# Side-chain changes in a minibinder against a NeuD-family acetyltransferase

The target, a bacterial sugar O-acyltransferase of the sialic acid O-acetyltransferase NeuD family, had the sequence: MAQEIFLFGAGGHAKVVLDIIEKQGLYQVVSIFDDNDSLENKGFCGYRIAGGRSRLLSARDSFGITTGIVAVGDNVNRMELASWMNRSGFDLISAVHPSCQIGHGVHIGSNTVVMAGTVINSDSYIGNSVVVNTAASIDHDCSIGDGVHIGPGCRLCGNVSVGSGTLLGVGTVVIPGIRIGERSIVGAGSVVVKDIPDGVTATGTPCTITTSR

The starting design, a 72-residue minibinder, had the sequence: MVDVRDMTSDEFIARRQQLVEEYGPGSEEVIDFLARFFSIFFSDHRTQRRHLEANGIDPEIAERTAERMRER

This is the structural model for those sequences.
Amino acid sequence: MAQEIFLFGAGGHAKVVLDIIEKQGLYQVVSIFDDNDSLENKGFCGYRIAGGRSRLLSARDSFGITTGIVAVGDNVNRMELASWMNRSGFDLISAVHPSCQIGHGVHIGSNTVVMAGTVINSDSYIGNSVVVNTAASIDHDCSIGDGVHIGPGCRLCGNVSVGSGTLLGVGTVVIPGIRIGERSIVGAGSVVVKDIPDGVTATGTPCTITTSR
Amino acid sequence: MVDVRDMTSDEFIARRQQLVEEYGPGSEEVIDFLARFFSIFFSDHRTQRRHLEANGIDPEIAERTAERMRER
């Protein structure tokens, strides 16, 4: 019998996470939650949305539902929900698509989603509440901080570090040894050839800083 | 009508006990109440009876309740 879990989130990202969970075959989603009160009791992927955080607490207290995943695309909201859940006695699992190729010595944290077609090479560290989106490649000895979103088709060379909460837009490529800071946004299709500081937006080929956040 | 969606876990337990004492554990009143509360959380008809039984509901009552949930 697959382990029963909740899924928190009922948007487009959550549809993808639910599909990954089903394909993994390790878990069965039994209840779905979302903080948007207007979605309560509406249909979502064959479920009815049970309610928000207070409803999840009721599920914990009434039925012992204590394990799940946060399926929210926004980095800040995903991290904040995960923190609240950890403090509230919930355990968070990671969703790793069966088509992923995961090298030797890779660490994958909790509440992390690794989507279809992803390659993560040896000795890379993937933090908590990370999204490694469709067909991204993360080469050897990379360090990906908590709450990072690696966009679809991103290609990170070896020894790249990405600070917590950073978003790499679709198709971003990063040369070896680059440090990308925390809470930054790298625009879609960027070619990153120099370090990027914390709290900036950067884009282009070559990638350059466009604004401070 | 009592709106089960506004209940905490403690309120659910207390209300269930009150209905059982007043109407009996297999009464339509108890079954309807259980069906409404469990339906908030459990949409998958294949597992509804299992969740009811796991929560201490007598198997016969659980089956009748699961049937009610499937009609919703």
């Amino acid at each position: 019998m697959a382990q029963e879990i909740f899924l928190f989130g009922a948007g487009g990202h959550a549809k993808v996470v639910l599909d990954i969970i089903e394909k993994q075959g390790l878990y069965q989603v039994v209840s779905i939650f979302d903080d948007n009160d207007s979605l309560e009791n509406k249909g979502f992927c064959g479920y009815r949305i049970a309610g928000g955080r207070s409803r999840l607490l009721s599920a914990r207290d009434s039925f012992g539902i204590t394990t799940g995943i946060v399926a929210v695309g926004d980095n800040v909201n995903r991290m904040e929900l995960a923190s609240w859940m950890n403090r509230s006695g919930f355990d968070l699992i990671s969703a790793v698509h069966p088509s992923c190729q995961i090298g030797h010595g890779v660490h994958i944290g909790s509440n992390t989603v690794v989507m279809a077609g992803t390659v993560i090479n040896s000795d890379s560290y993937i933090g908590n509440s990370v999204v490694v989106n469709t067909a991204a490649s993360i080469d050897h000895d990379c360090s990906i901080g908590d709450g990072v979103h690696i966009g679809p088709g991103c290609r990170l060379c070896g020894n790249v570090s990405v600070g917590s909460g950073t978003l790499l837009g679709v198709g971003t490529v990063v040369i070896p040894g680059i440090r990308i800071g925390e809470r930054s946004i790298v625009g879609a299709g960027s070619v990153v050839v120099k370090d990027i500081p914390d709290g900036v937006t950067a884009t282009g080929t070559p990638c350059t800083i466009t604004t401070s956040r | 009508m009592v709106d089960v969606r506004d209940m905490t876990s403690d309120e659910f337990i207390a209300r269930r006990q009150q209905l059982v004492e007043e109407y009996g554990p297999g009464s339509e009143e108890v079954i309807d109440f259980l069906a409404r509360f469990f339906s908030i959380f459990f949409s998958d008809h294949r597992t509804q009876r299992r969740h009811l039984e796991a929560n201490g509901i007598d198997p016969e009552i659980a089956e009748r309740t699961a049937e009610r949930m499937r009609e919703r």

The site comprised a helical stretch of the target, from R55 to F63, and neighbouring strands and loops bearing E4, V30, S31, R48 and I65. The binder met it mainly through helix 2, the following loop and helix 3. All structures and binding effects described here were model predictions, and experiments might show otherwise. Each trial was built on, and compared with, the best design so far, termed the incumbent.

## The contacts around target F63

The first trial, F37D, replaced a phenylalanine in binder helix 2 that rested against target F63. One would expect this variant to bind far more weakly than the incumbent. No reliable complex was obtained, plausibly because a short, charged carboxylate could not cover an aromatic surface and was costly to remove from water.

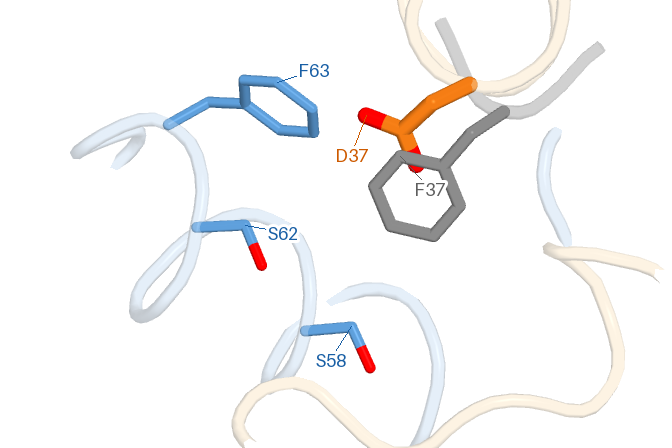
F37D is shown with target S58, S62 and F63, with the old side chain in gray, the new one in orange and target residues in blue. Throughout, dashed lines are the polar contacts of just the one model drawn; the text goes by what most predictions agree on, which may be fewer bonds.

Trial 2 combined F41H/F42N. Binder F41 lay among target R55, S58, A59 and F63, its backbone hydrogen-bonded to target S31, while binder F42 touched target F63 and I65. Predicted affinity fell sharply relative to the incumbent, and the placement became uncertain. Both changes introduced polarity into a largely hydrophobic contact, although this trial could not separate their effects.

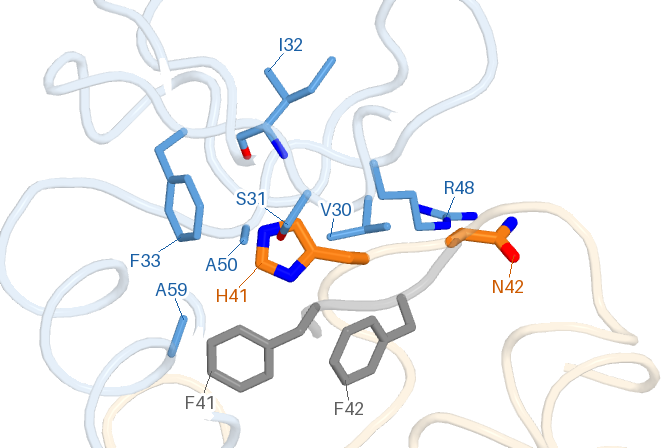
F41H/F42N is laid onto the earlier design's pose, near target S31, F33, A50 and A59.

In trial 3, S9A removed a hydroxyl from binder helix 1, where the serine had touched target D61 and hydrogen-bonded to target S62. In simulations, the variant was predicted to bind about as favorably as the incumbent, which was retained. Alanine still touched both residues, and binder F37 gained contact with target S62. The hydrogen bond thus appeared dispensable.

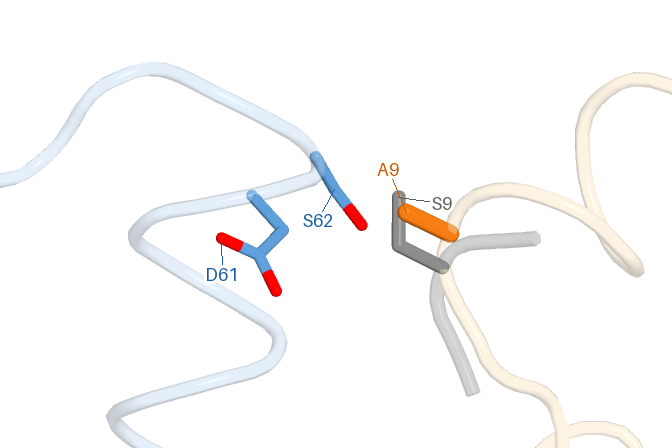
S9A is shown with target D61 and S62.

Trial 4, F42Y/R50K, altered the binder's loop contact with target F63 and I65, together with a salt bridge from helix 3 to target E4. The variant was predicted to bind much worse, and it had no dependable pose. A hydroxyl may have been unwelcome in the hydrophobic patch, or lysine may have lacked arginine's reach, but neither change was isolated.

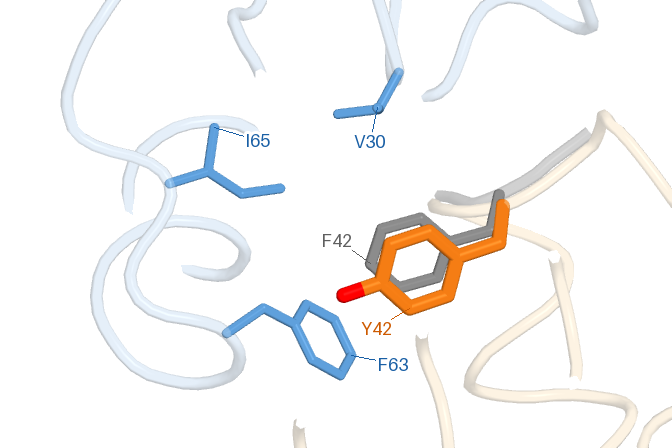
F42Y is laid onto the earlier design's pose, beside target V30, F63 and I65.

## The end of helix 2 and the adjoining loop

Trial 5, S43Q, lengthened a binder loop residue that touched target Y47 and hydrogen-bonded to the backbone of target R48. Binding was expected to decrease relative to the incumbent. The complex could not be placed with confidence, perhaps because glutamine was too long to make a close approach to the target's main chain.

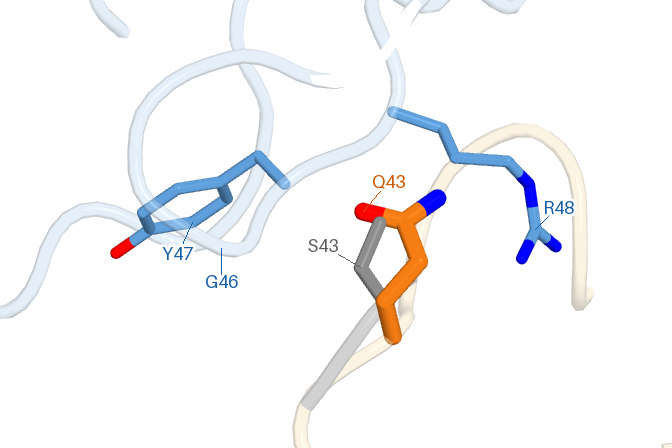
S43Q is shown with target G46, Y47 and R48.

Trial 6 made F41H alone, exchanging the phenyl ring beside target R55, S58, A59 and F63 for an imidazole. One would expect much weaker binding than the incumbent's. No settled pose emerged, so this change sufficed for a large predicted loss without F42N. The smaller, polar ring presumably suited the pocket poorly.

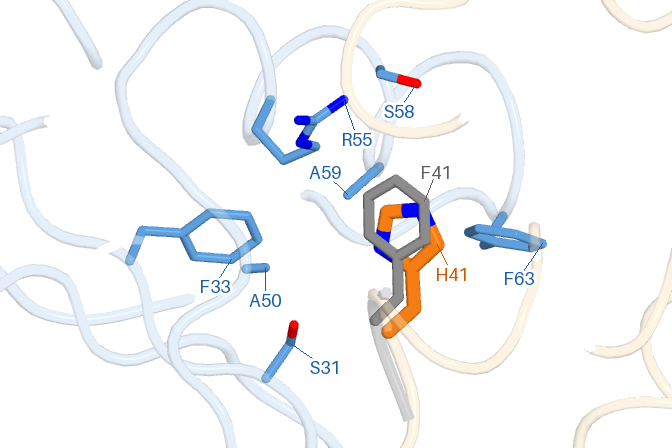
F41H is laid onto the earlier design's pose, among target S31, F33, A50, R55, S58, A59 and F63.

In trial 7, F41I placed an aliphatic side chain in the same pocket. Computed affinity dropped steeply against the incumbent, and the binding mode was again unresolved. Hydrophobicity alone was evidently insufficient, perhaps because a shorter, branched side chain could not fill the space of a flat ring.

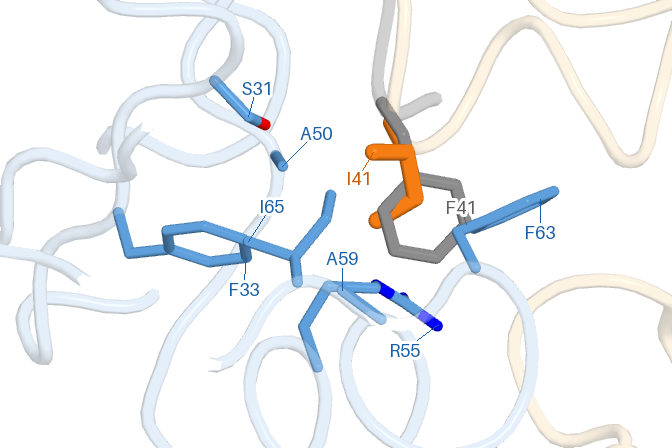
F41I is shown with target S31, F33, A50, R55, A59, F63 and I65.

Trial 8 introduced I40W/D44Y. Binder I40 lay against target A50 and R55, whereas binder D44 only grazed target Q28. The variant was modelled as binding far less favorably than the incumbent and adopted no trustworthy pose. Either large aromatic group might have crowded the interface.

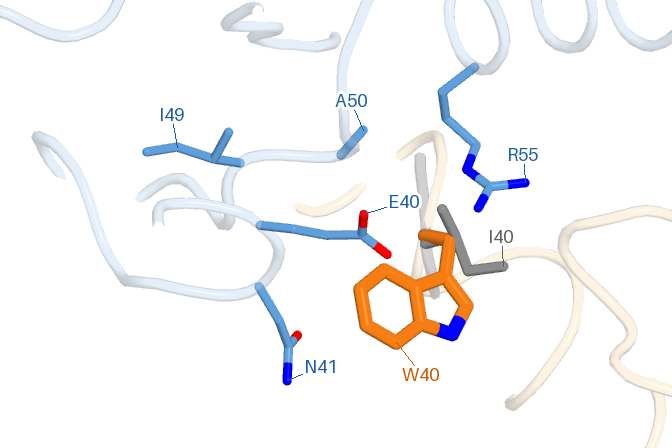
I40W is shown with target E40, N41, I49, A50 and R55.

Trial 9, R5W/F41W, enlarged the pocket ring and replaced binder R5. That arginine formed a salt bridge with target E40, touched target N41 and made a backbone hydrogen bond to target R55, whose like charge lay close by. The variant was predicted to bind far worse, with no well-defined complex. Loss of the salt bridge and overfilling of the pocket were both possible causes.

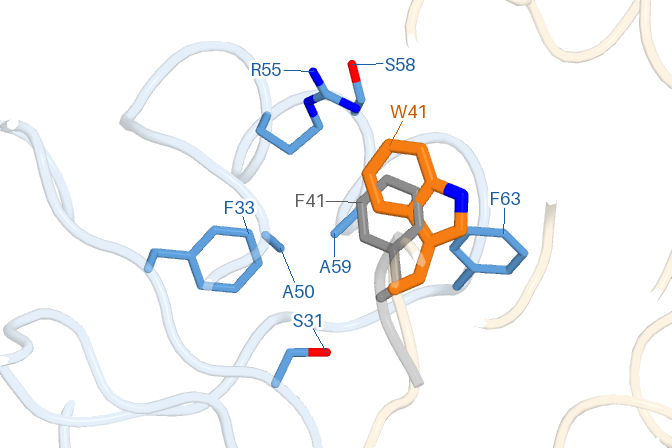
F41W is shown with target S31, F33, A50, R55, S58, A59 and F63.

## Helix 2 and the target's helical face

Trial 10, F38M, replaced another ring in binder helix 2 that leaned on target F63. Binding was expected to increase, and the variant became the incumbent. Methionine kept the contact, while binder T47 reached target V30 and binder H51 reached target E4 and F63. Binder S9 lost its hydrogen bond to target S62, and binder S43 and N55 drew away from target Y47 and F63, respectively. The flexible side chain may have let helix 3 settle differently.

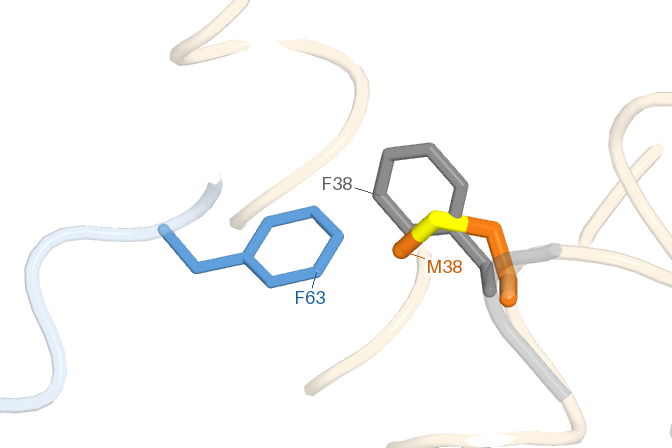
F38M is shown with target F63.

In trial 11, F41Y added a hydroxyl to the binder ring lodged between target R55, S58, A59 and F63. One would expect this variant to bind more weakly than the incumbent. Tyrosine preserved those contacts and the backbone bond to target S31, and binder S9 regained its bond to target S62, so the contacts did not explain the loss. Together with the earlier substitutions, the result suggested a pocket closely matched to phenylalanine in both shape and polarity.

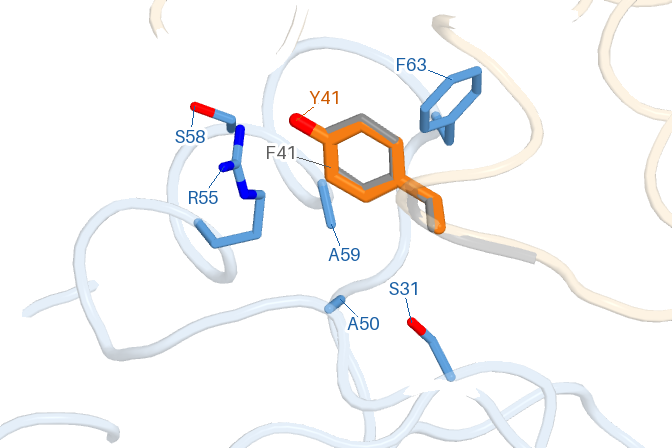
F41Y is shown with target S31, A50, R55, S58, A59 and F63.

Trial 12, F37Y, made the same addition to binder F37, which touched target F63. Predicted affinity rose above that of the incumbent, and the change was carried forward with F38M. Tyrosine stayed against target F63 and also touched and hydrogen-bonded to target S62. Further hydrogen bonds linked binder S9 to target D61 and binder R50 to target Q28. Unlike aspartate, tyrosine seemingly offered a polar group without sacrificing the aromatic contact.

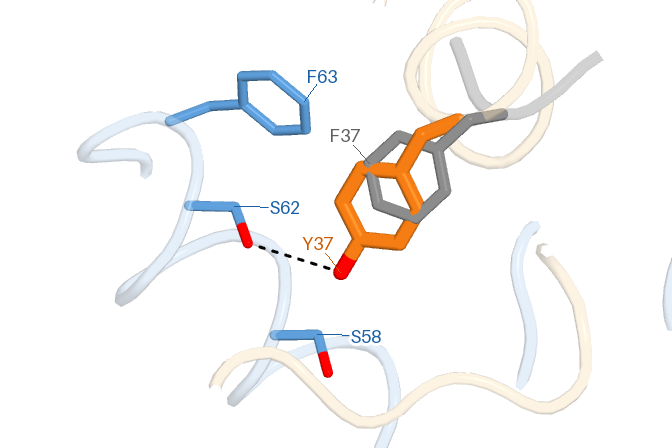
F37Y is shown with target S58, S62 and F63.

## The periphery of the interface and its hydrophobic centre

Trial 13 was S43E/R50M. Binder S43 hydrogen-bonded to the backbone of target R48, and binder R50 engaged target E4 and Q28. In simulations, the variant was predicted to bind much less favorably than the incumbent, and its position was indeterminate. Glutamate may have been too long, as inferred for glutamine, while methionine could not form a salt bridge. Their separate contributions remained unknown.

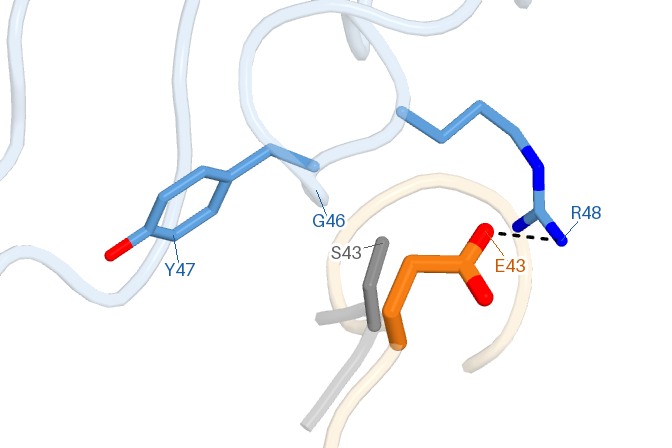
S43E is shown with target G46, Y47 and R48.

Trial 14, S9A/I13A, shortened two side chains in binder helix 1. S9 now touched target S58 and hydrogen-bonded to target D61, whereas I13 made no lasting contact with the target. The variant was predicted to bind better, and it replaced the incumbent. Binder A9 kept only the contact with target S58, and A13 made none, leaving the gain unexplained by contacts. Alanine's helix propensity might have helped. S9A had been neutral in an earlier background, but I13A was never tried alone, so neither could be credited.

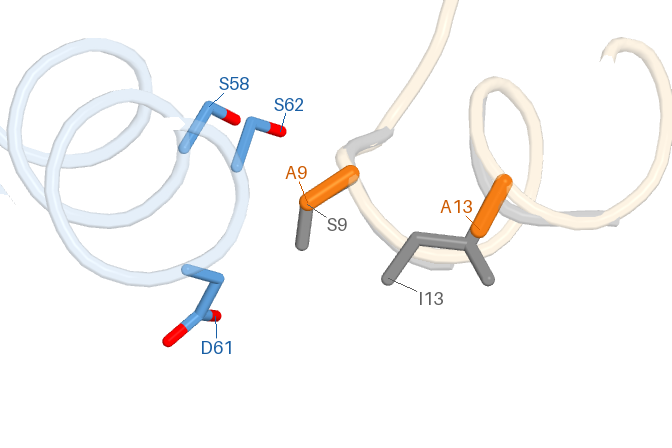
S9A/I13A is shown with target S58, D61 and S62.

Trial 15 combined L34I/H51A. Binder L34, in helix 2, merely brushed target F63, while binder H51, in helix 3, touched target F63 and hydrogen-bonded to target E4. Binding was expected to fall far below the incumbent's. I34 made no persistent contact, and A51 reached only target F63. Binder S43 and D44 also lost their hydrogen bonds to target R48 and Q28, which new contacts with target D61 and S62 apparently did not offset. Loss of the histidine's bond was a plausible cause, although the branched isoleucine could also have disturbed helix 2.

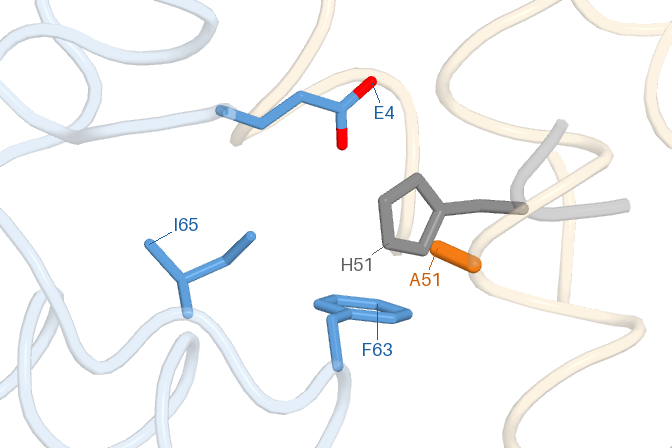
H51A is shown with target E4, F63 and I65.

In trial 16, E53L replaced a glutamate in binder helix 3 that had no stable contact with the target. One would expect binding about as tight as that of the incumbent, which stayed in place. Leucine likewise made no contact, consistent with a position outside the interface.

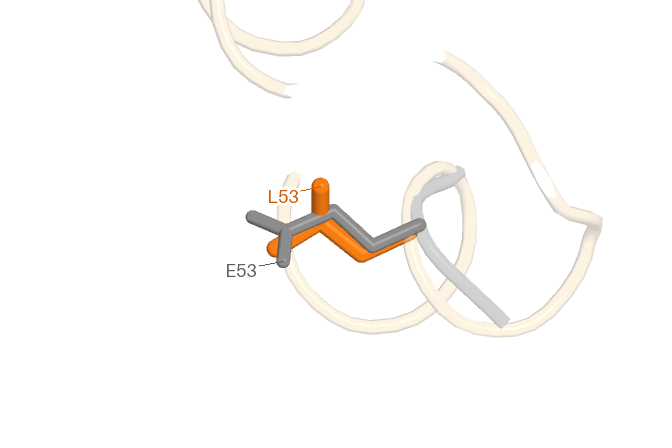
E53L is shown with no target residue near enough to be drawn.

Trial 17, H51F/N55L, made binder helix 3 more hydrophobic. H51 engaged target E4 and F63, whereas N55 no longer had a regular partner. Modelled affinity decreased relative to the incumbent. Binder F51 touched target E4, V30, F63 and I65, and binder L55 touched target F63, but the hydrogen bonds from binder positions 51 and 44 to target E4 and Q28 disappeared. As with the alanine variant, losing these polar links may have mattered, although neither change was isolated.

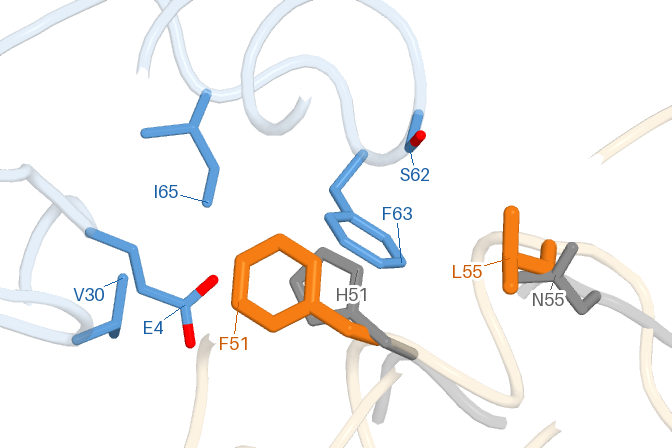
H51F/N55L is shown with target E4, V30, S62, F63 and I65.

Trial 18, M38F, restored the original ring where binder M38 touched target F63. The variant was predicted to bind less favorably than the incumbent, and methionine was kept. Phenylalanine still met target F63, but binder D44 and T47 lost their hydrogen bonds to target Q28, and binder A9 shifted from target S58 to D61 and S62. In agreement with trial 10, the rigid ring appeared to alter how the whole binder sat.

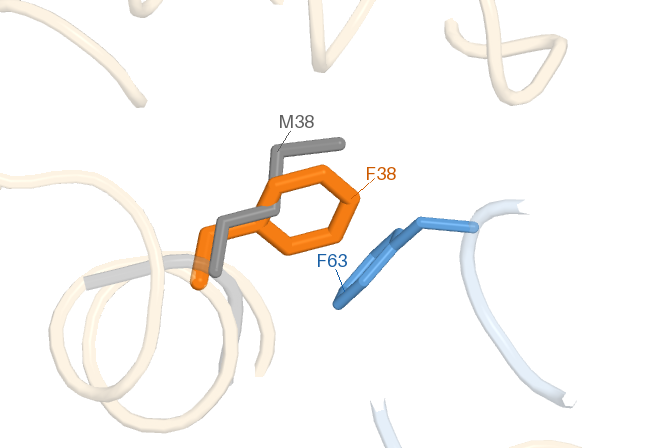
M38F is shown with target F63.

## The interface as a whole

The best design carried S9A/I13A/F37Y/F38M. It had a confidently modelled interface and was predicted to bind far better than the starting design.

Its sequence was: MVDVRDMTADEFAARRQQLVEEYGPGSEEVIDFLARYMSIFFSDHRTQRRHLEANGIDPEIAERTAERMRER

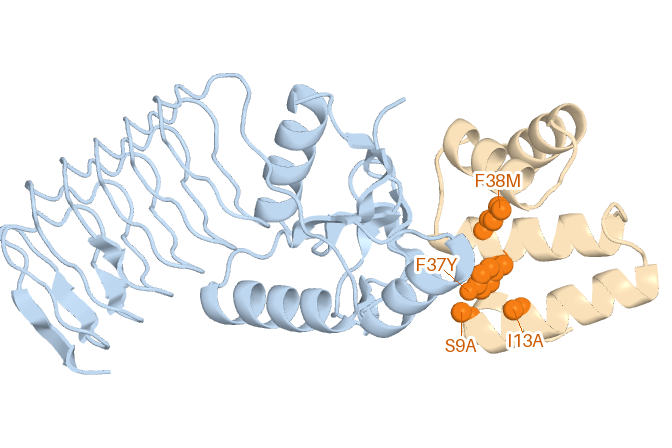
The final complex is shown with the target in pale blue, the binder in pale orange and the side chains that differ from the start as orange spheres.

The predictions favored a hydrophobic cluster around target F63. Binder position 41 needed phenylalanine for the pocket lined by target F33, R55, S58, A59 and F63. Position 37 did best with tyrosine, whose hydroxyl reached target S62, and position 38 preferred flexible methionine to phenylalanine. Binder F42, against target V30, F63 and I65, and binder I40, against target R55, also seemed worth keeping, although they were altered only alongside other residues.

Around this cluster, the predictions favored a small serine at binder position 43 for the backbone of target R48. With less certainty, since their changes came in pairs, they supported binder R50 and H51 facing target E4, binder D44 facing target Q28, and binder R5 facing target E40. Alanines at binder positions 9 and 13 were favorable together, and position 53 tolerated leucine. The changes to avoid were smaller, branched or more polar replacements for binder F41, aspartate at position 37, longer side chains at position 43, and hydrophobic contact gained at the expense of the surrounding hydrogen bonds.